Interviewer: The target is the recombinase XerC from an unclassified Methylophaga: MTEHTLSKTIDRYLTVKEEKQLFKVVGSIKGNLAERDMAWMELLRYTAIRVGSLVGISVQDARHAIAIGRLELRSEFAKRGKGYSIPLTKKAKHALKELLRVRVAMGYALEPDAPLVMSQKGKGISIRSLQSRLRHWVDMAGLDDITPHWFRHTLAMRIMNQSTAVNKLGVVQAALGHTTATATMIYTRPSKEDIALAMEEAS

The starting nanobody, numbered sequentially along its chain, is: EVQLVESGGGLVQTGGSLRLSCTASGSISSIDLLGWYRQVPGTQYELVAGIAKSGKTLYEDSVKGRFTISRDNAKNTLYLQMNSLKPEDTGMYYCAGANASVPFKSWGQGTQVTVSS

Predicted complex (target, then binder):
């Protein structure tokens, strides 16, 4: 059960087509709820943070991250601890700015310690609600079930497939906050075609 | 409880045209997104075309330029004009509507579209 679930997560990510379809559907709908959900999905997509980290971001955290160009996250591994920090891409910074804007549009002041992402009931959004919102949009887009974890997998695979960095695996490890290389190795599995091509080229 | 009835499917040759209709038992004017979905047996439903309450349209890449979605709120009817049909467009077509605030999945009985080579 656990191994099957992990294997499914490793083997699945958003294709370019699926990603475009999902965001087109959400973007076609006006209103605070759709705009809020667009923004936190973009934040997940372009930072690969876990949903638990997302719901814990405060207004002050978002403002600070925008100002310094880095998002600082508390580790699940240390209660007092420094977690890790990730650089904000232009798209990730835009997503944070949109979440701040939408917070105000929903009628919530920018109180420094308040949750960045609000529910419609005047409280910070729960993980369960966020997952339910994602399922809703995925269903409307006519896509397979997508979990928040797929956004992490998607960023990792885009880096592995598109980056010119010499140490792509190290980049993925840092971006995802993995403490061991083993956790990151799932993104290095070659296709049969990749293996065949590389072997032919070395002949 | 809004009921949706699809019609307009049929058998057509490659390159032909069909116009699908979806008539709702109630008002569609407040529905955030109305869509046409299709399913080839053994596959997941896919969104072929959608039209938002604002009038903004969206299309799956393979049908863009060939299909046109429209809505007539006065008649509570959604349309899909399908031109330049290809065999890969074959499938059961459903209309459905959904809102941003609550899940809404309402599938009609569907209408079969079959495109012969």
């Amino acid at each position: 059960m656990t191994e099957h679930t992990l294997s499914k997560t490793i083997d699945r990510y958003l294709t370019v087509k699926e990603e475009k379809q999902l965001f087109k559907v959400v973007g076609s709908i006006k209103g605070n709820l759709a705009e809020r959900d667009m923004a936190w999905m973009e934040l997940l997509r372009y930072t690969a943070i876990r949903v638990g980290s997302l719901v814990g971001i405060s207004v002050q955290d978002a403002r600070h991250a925008i100002a310094i160009g880095r998002l600082e996250l508390r580790s699940e591994f240390a209660k007092r601890g420094k977690g890790y920090s990730i650089p904000l891409t232009k798209k990730a910074k835009h997503a944070l700015k949109e979440l701040l804007r939408v917070r105000v549009a929903m009628g919530y002041a920018l109180e420094p310690d308040a949750p960045l992402v609000m529910s419609q009931k005047g409280k910070g959004i729960s993980i369960r609600s966020l997952q339910s919102r994602l399922r809703h949009w995925v269903d409307m887009a006519g896509l397979d079930d997508i979990t928040p974890h797929w956004f992490r997998h998607t960023l990792a695979m885009r880096i592995m497939n598109q980056s010119t960095a010499v140490n792509k695996l190290g980049v993925v490890q840092a971006a995802l906050g993995h403490t061991t290389a083993t956790a990151t190795m799932i993104y290095t599995r070659p296709s049969k075609e990749d293996i065949a091509l590389a072997m032919e080229e070395a002949s | 409880e809004v009921q949706l009835v699809e019609s307009g499917g049929g058998l057509v040759q490659t390159g032909g045209s069909l116009r699908l209709s979806c008539t709702a038992s109630g008002s569609i004017s407040s529905i955030d997104l109305l869509g046409w979905y299709r399913q080839v047996p053994g596959t997941q439903y896919e969104l072929v075309a959608g039209i938002a309450k604002s009038g903004k349209t969206l299309y799956e890449d393979s049908v863009k330029g060939r299909f046109t979605i429209s809505r007539d709120n006065a008649k509570n009817t959604l349309y899909l004009q399908m031109n330049s049909l290809k065999p890969e467009d074959t499938g059961m077509y459903y209309c459905a509507g959904a809102n941003a605030s609550v899940p809404f999945k309402s599938w009609g009985q569907g209408t079969q579209v079959t495109v012969s080579s």

Designer: All structures and binding effects here are predicted by computation, not measured.

Interviewer: What does p.Asp32Tyr/p.Leu58Asp do to the nanobody?

Designer: The predicted effect is strongly negative, with no reliable pose. Originally Asp32 in CDR1 rests against target Ile29, and Leu58 in CDR2 against target Val25. A charge beside that valine may be costly, though either mutation could be responsible.

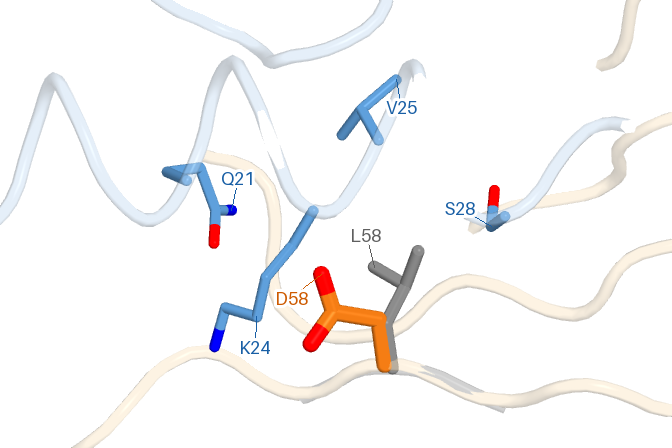
p.Leu58Asp overlaid on the earlier pose near target Lys24 and Val25, with the old side chain gray, the new orange and the target blue. Throughout, dashed lines are the polar contacts of just the one model drawn; a bond that most other predictions lack is treated as absent in the text.

Interviewer: And p.Leu33Ile/p.Ser54Arg?

Designer: This candidate is a much poorer predicted binder and cannot be placed confidently. The binder's Leu33 contacts target Met140, while Ser54 grazes target Ser28 and Lys30. Isoleucine's branching might fit badly, or arginine might repel the lysine.

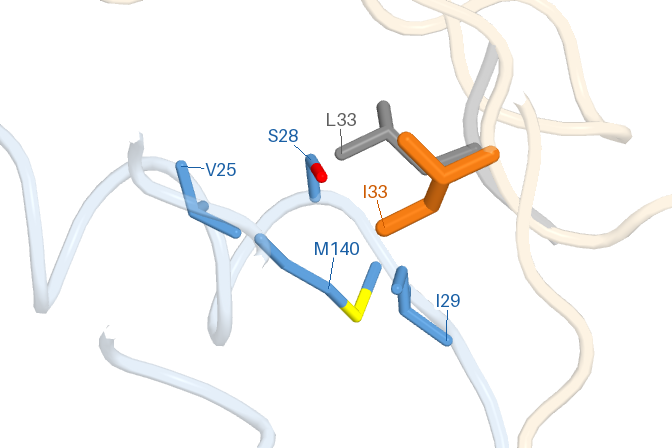
p.Leu33Ile overlaid on the earlier pose, near target Val25 and Met140.

Interviewer: How does p.Ser54Gly/p.Asn99Arg/p.Ser101Arg fare?

Designer: It is far less likely to bind, by the model, and its pose is uncertain. In the starting CDR3, Asn99 makes a backbone hydrogen bond with target His136, and Ser101 brushes target Leu33 and Arg133. Added positive charge may be unwelcome near that arginine.

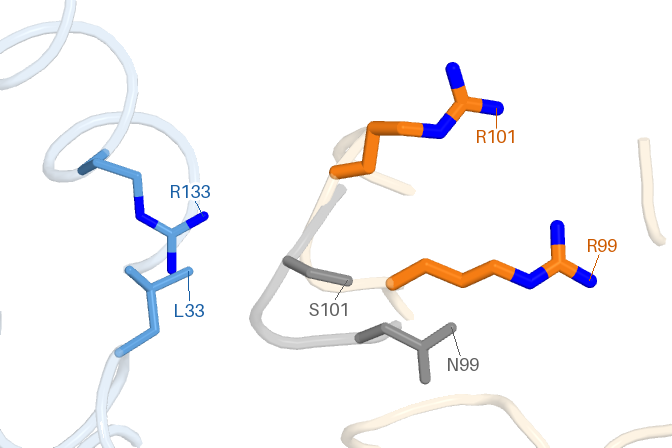
p.Ser101Arg and p.Asn99Arg with target Leu33 and Arg133.

Interviewer: What about p.Ala52Leu/p.Lys56Ser/p.Ala100Pro?

Designer: It is expected to hurt badly, and no dependable pose emerges. Ala52 and Lys56 originally lie against target Ser28, while Ala100 touches target Trp137 and forms a backbone hydrogen bond with Arg133. Leucine could crowd the CDR2 contact, or proline could distort CDR3.

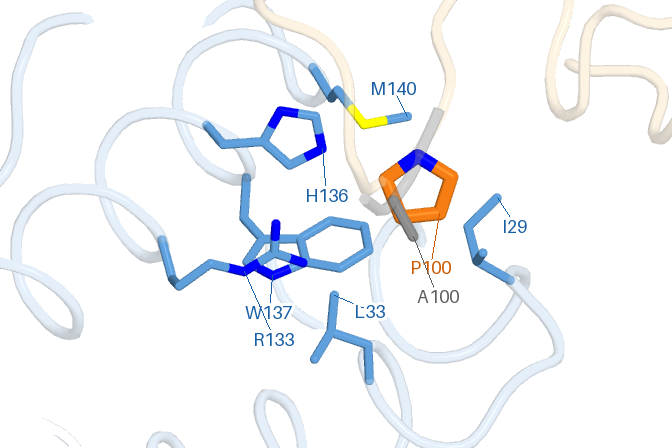
p.Ala100Pro with target Arg133 and Trp137.

Interviewer: What happens with p.Lys56Ile/p.Ala98Tyr?

Designer: The predicted effect is positive, making this the current lead. Ile56 stays against target Ser28 but gives up lysine's hydrogen bond to the Gly27 backbone. Tyr98 retains alanine's contact with target Met140 and also reaches Asp139, hydrogen-bonding to it. That reach may offset the losses, which include backbone bonds from binder Leu47 and Tyr59.

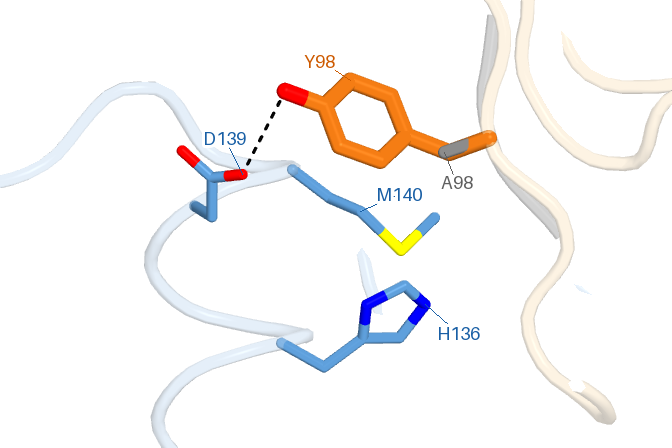
p.Ala98Tyr with target His136, Asp139 and Met140.

Interviewer: From there, p.Leu58Ile/p.Tyr98Ala/p.Val102Pro?

Designer: It is a better predicted binder and takes over as the current lead. Ile58 keeps target Lys24 and Val25 but leaves Ser28, whose backbone now bonds with binder Ser54. Ala98 loses target Asp139, and Pro102 has no lasting contact where valine skimmed His136. Binder Glu60 and Ser101 gain packing against target Lys17 and Leu33, respectively. Proline may steady the loop, but no mutation can be credited alone.

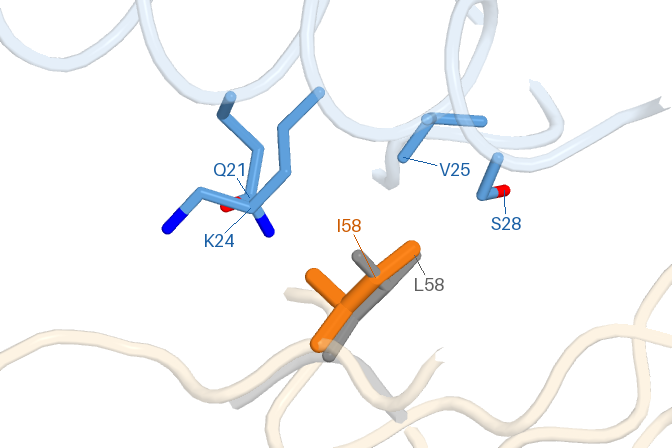
p.Leu58Ile with target Lys24, Val25 and Ser28.

Interviewer: How about p.Ser54Asp/p.Asn99Leu?

Designer: By the model, it is much less likely to bind. Asp54 trades serine's bond to the target Ser28 backbone for a salt bridge with Lys30, and Leu99 preserves the backbone bond with His136. Binder Asp61 gains a salt bridge to target Lys24, but Ser101 loses target Leu33 and Arg133. Exposed salt bridges may be poor compensation.

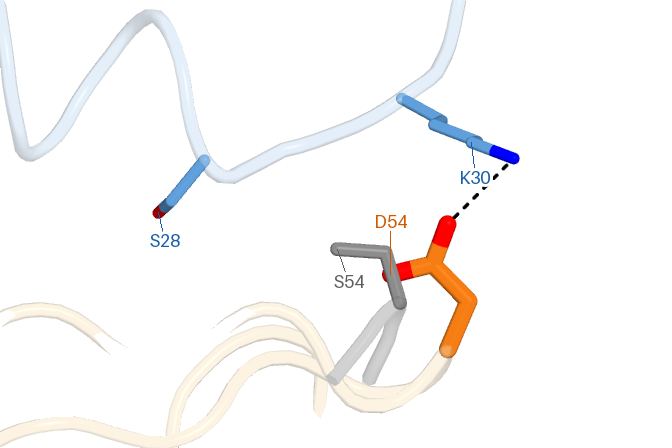
p.Ser54Asp with target Ser28 and Lys30.

Interviewer: What comes of p.Asp32Trp/p.Ala52Asp/p.Pro103Met?

Designer: The predicted effect is heavily negative, leaving no trustworthy pose. In the current lead, these positions meet target Ile29, Ser28 and His136, respectively. Tryptophan's bulk or a partly buried aspartate could be the obstacle.

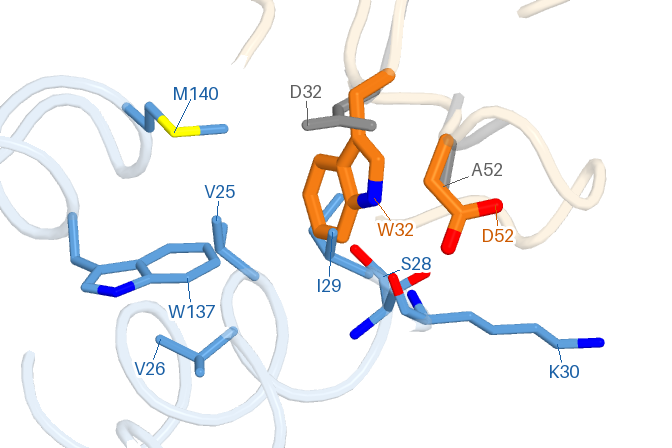
p.Asp32Trp and p.Ala52Asp overlaid on the earlier pose, near target Ser28 and Ile29.

Interviewer: And p.Leu33Ile/p.Ile56Thr/p.Tyr59Asp?

Designer: That gives a far poorer predicted binder. Ile33 adds target Val25 to its Met140 contact, Thr56 still meets Ser28, and Asp59, like tyrosine, hardly reaches Lys24. These contacts do not explain the drop.

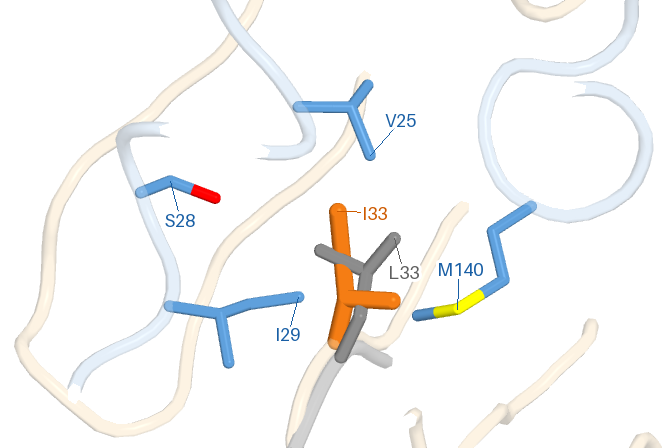
p.Leu33Ile with target Val25 and Met140.

Interviewer: What does p.Ala98Tyr/p.Ser101Phe do?

Designer: It is expected to help, and becomes the current lead. Tyr98 extends beyond target Met140 to His136 and Asp139, bonding to the aspartate's backbone and side chain, while binder Lys105 loses its bond to that backbone. Phe101 surrenders serine's hydrogen bond with target Arg133 but lies against target Leu33, Ala34, Arg133 and Trp137. The rings probably shield more nonpolar surface from water.

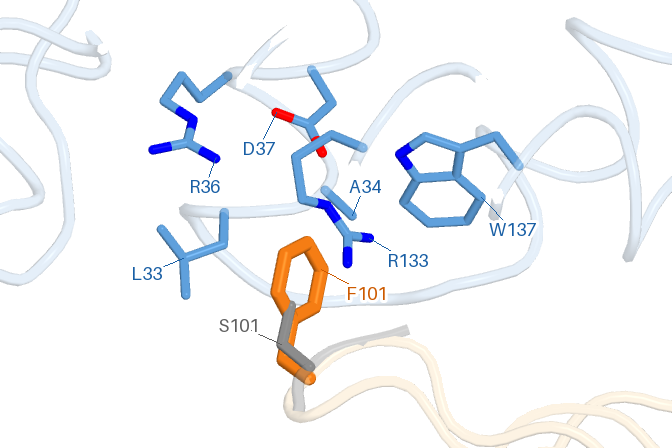
p.Ser101Phe with target Leu33, Ala34, Arg133 and Trp137.

Interviewer: What follows from p.Tyr98Ala/p.Phe101Ser/p.Phe104Leu?

Designer: The candidate is less likely to bind, by the model. Ala98 keeps only target Met140, and Ser101 only a hydrogen bond with Arg133, although binder Lys105 recovers its bond to the Asp139 backbone. Position 104 remains marginal to target His136. This supports the value of the aromatic pair without separating its members.

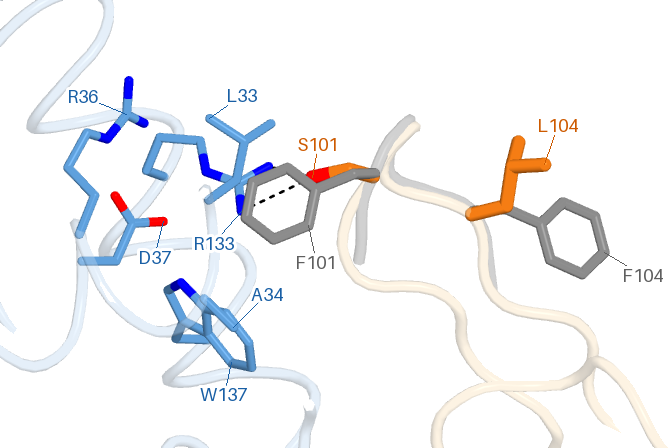
p.Phe101Ser and p.Phe104Leu with target Leu33, Arg133 and Trp137.

Interviewer: How does p.Pro103Asn/p.Phe104Tyr compare?

Designer: The predicted effect is about neutral, so the current lead stays. Asn103 maintains proline's contact with target His136 and adds a hydrogen bond to Arg133, while Tyr104 remains peripheral. The new bond may merely replace one with water.

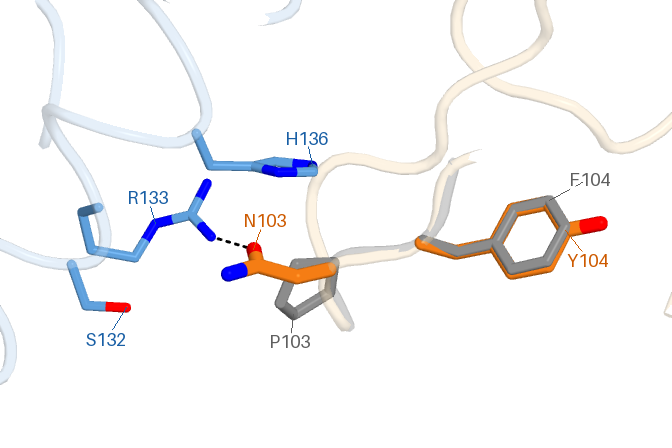
p.Pro103Asn and p.Phe104Tyr with target Arg133 and His136.

Interviewer: And p.Tyr59Arg/p.Pro103Gln?

Designer: It is expected neither to help nor to hurt appreciably. Arg59 only skims target Lys24, much as tyrosine does, and Gln103 still leans on His136. That contact apparently does not require proline.

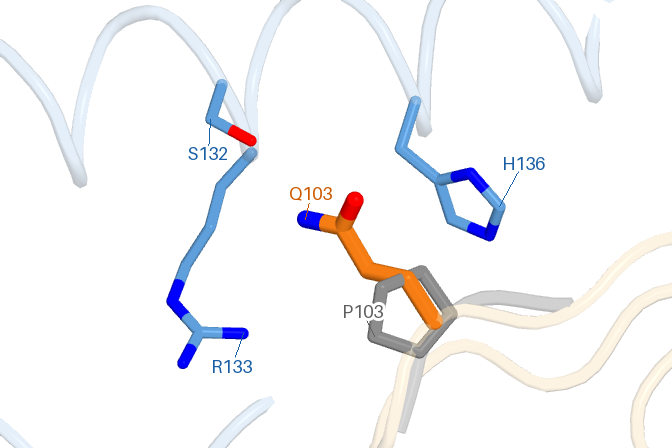
p.Pro103Gln with target Arg133 and His136.

Interviewer: What about p.Leu33Met/p.Phe104Tyr?

Designer: It is a comparable predicted binder and is not carried forward. Met33 covers target Met140 as leucine does, and Tyr104 scarcely meets His136. Binder Leu47 loses its backbone bond with target Gln21 at no evident cost. Flexible, nonpolar methionine seems a fair substitute.

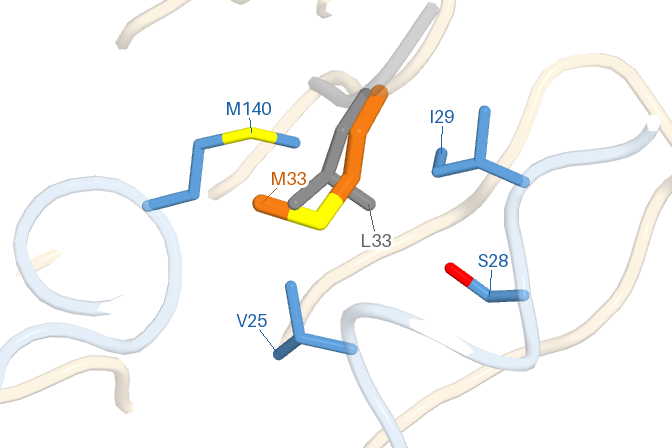
p.Leu33Met with target Val25 and Met140.

Interviewer: What is the effect of p.Tyr98Lys/p.Ala100Lys/p.Pro103Ser?

Designer: It is expected to hurt severely, with no credible pose. The lysines replace residues lying against target Met140 and Trp137, where burying charge is probably costly. Position 103 accepts other polar residues, making serine the less likely cause.

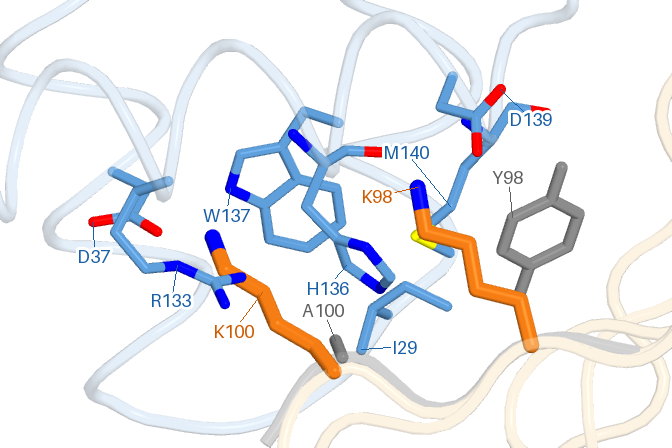
p.Tyr98Lys and p.Ala100Lys overlaid on the earlier pose, near target Trp137, Asp139 and Met140.

Interviewer: Which design comes out best overall?

Designer: The one carrying p.Lys56Ile/p.Leu58Ile/p.Ala98Tyr/p.Ser101Phe/p.Val102Pro is a far better predicted binder than the start, with a confidently modelled interface.

Its sequence is: EVQLVESGGGLVQTGGSLRLSCTASGSISSIDLLGWYRQVPGTQYELVAGIAKSGITIYEDSVKGRFTISRDNAKNTLYLQMNSLKPEDTGMYYCAGYNAFPPFKSWGQGTQVTVSS

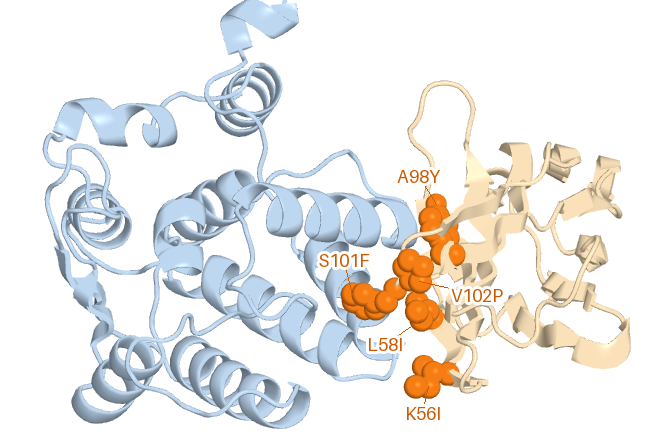
The final complex, with the target pale blue, the binder pale orange and the side chains that differ from the start as orange spheres.

Interviewer: What does this target want from a binder?

Designer: The predictions favor aromatics in CDR3: Tyr98 against target His136, Asp139 and Met140, and Phe101 against target Leu33, Ala34, Arg133 and Trp137. Between them, Asn99 and small Ala100 supply backbone hydrogen bonds.

They also favor leucine or methionine at binder position 33 against target Met140, and nonpolar Ala52, Ile56 and Ile58 along the target's Lys24, Val25 and Ser28. Framework Tyr37, Gln44 and Glu60, all unvaried, add polar contacts with the target's Met140 backbone, Asp144 and Lys17, respectively. Positions 103 and 104 tolerate some variation.

The predictions argue against new charges at binder positions 52, 54, 58 and 98 through 101, large rings at 32, isoleucine at 33 and proline at 100. Each appears only alongside other mutations, so those warnings remain tentative.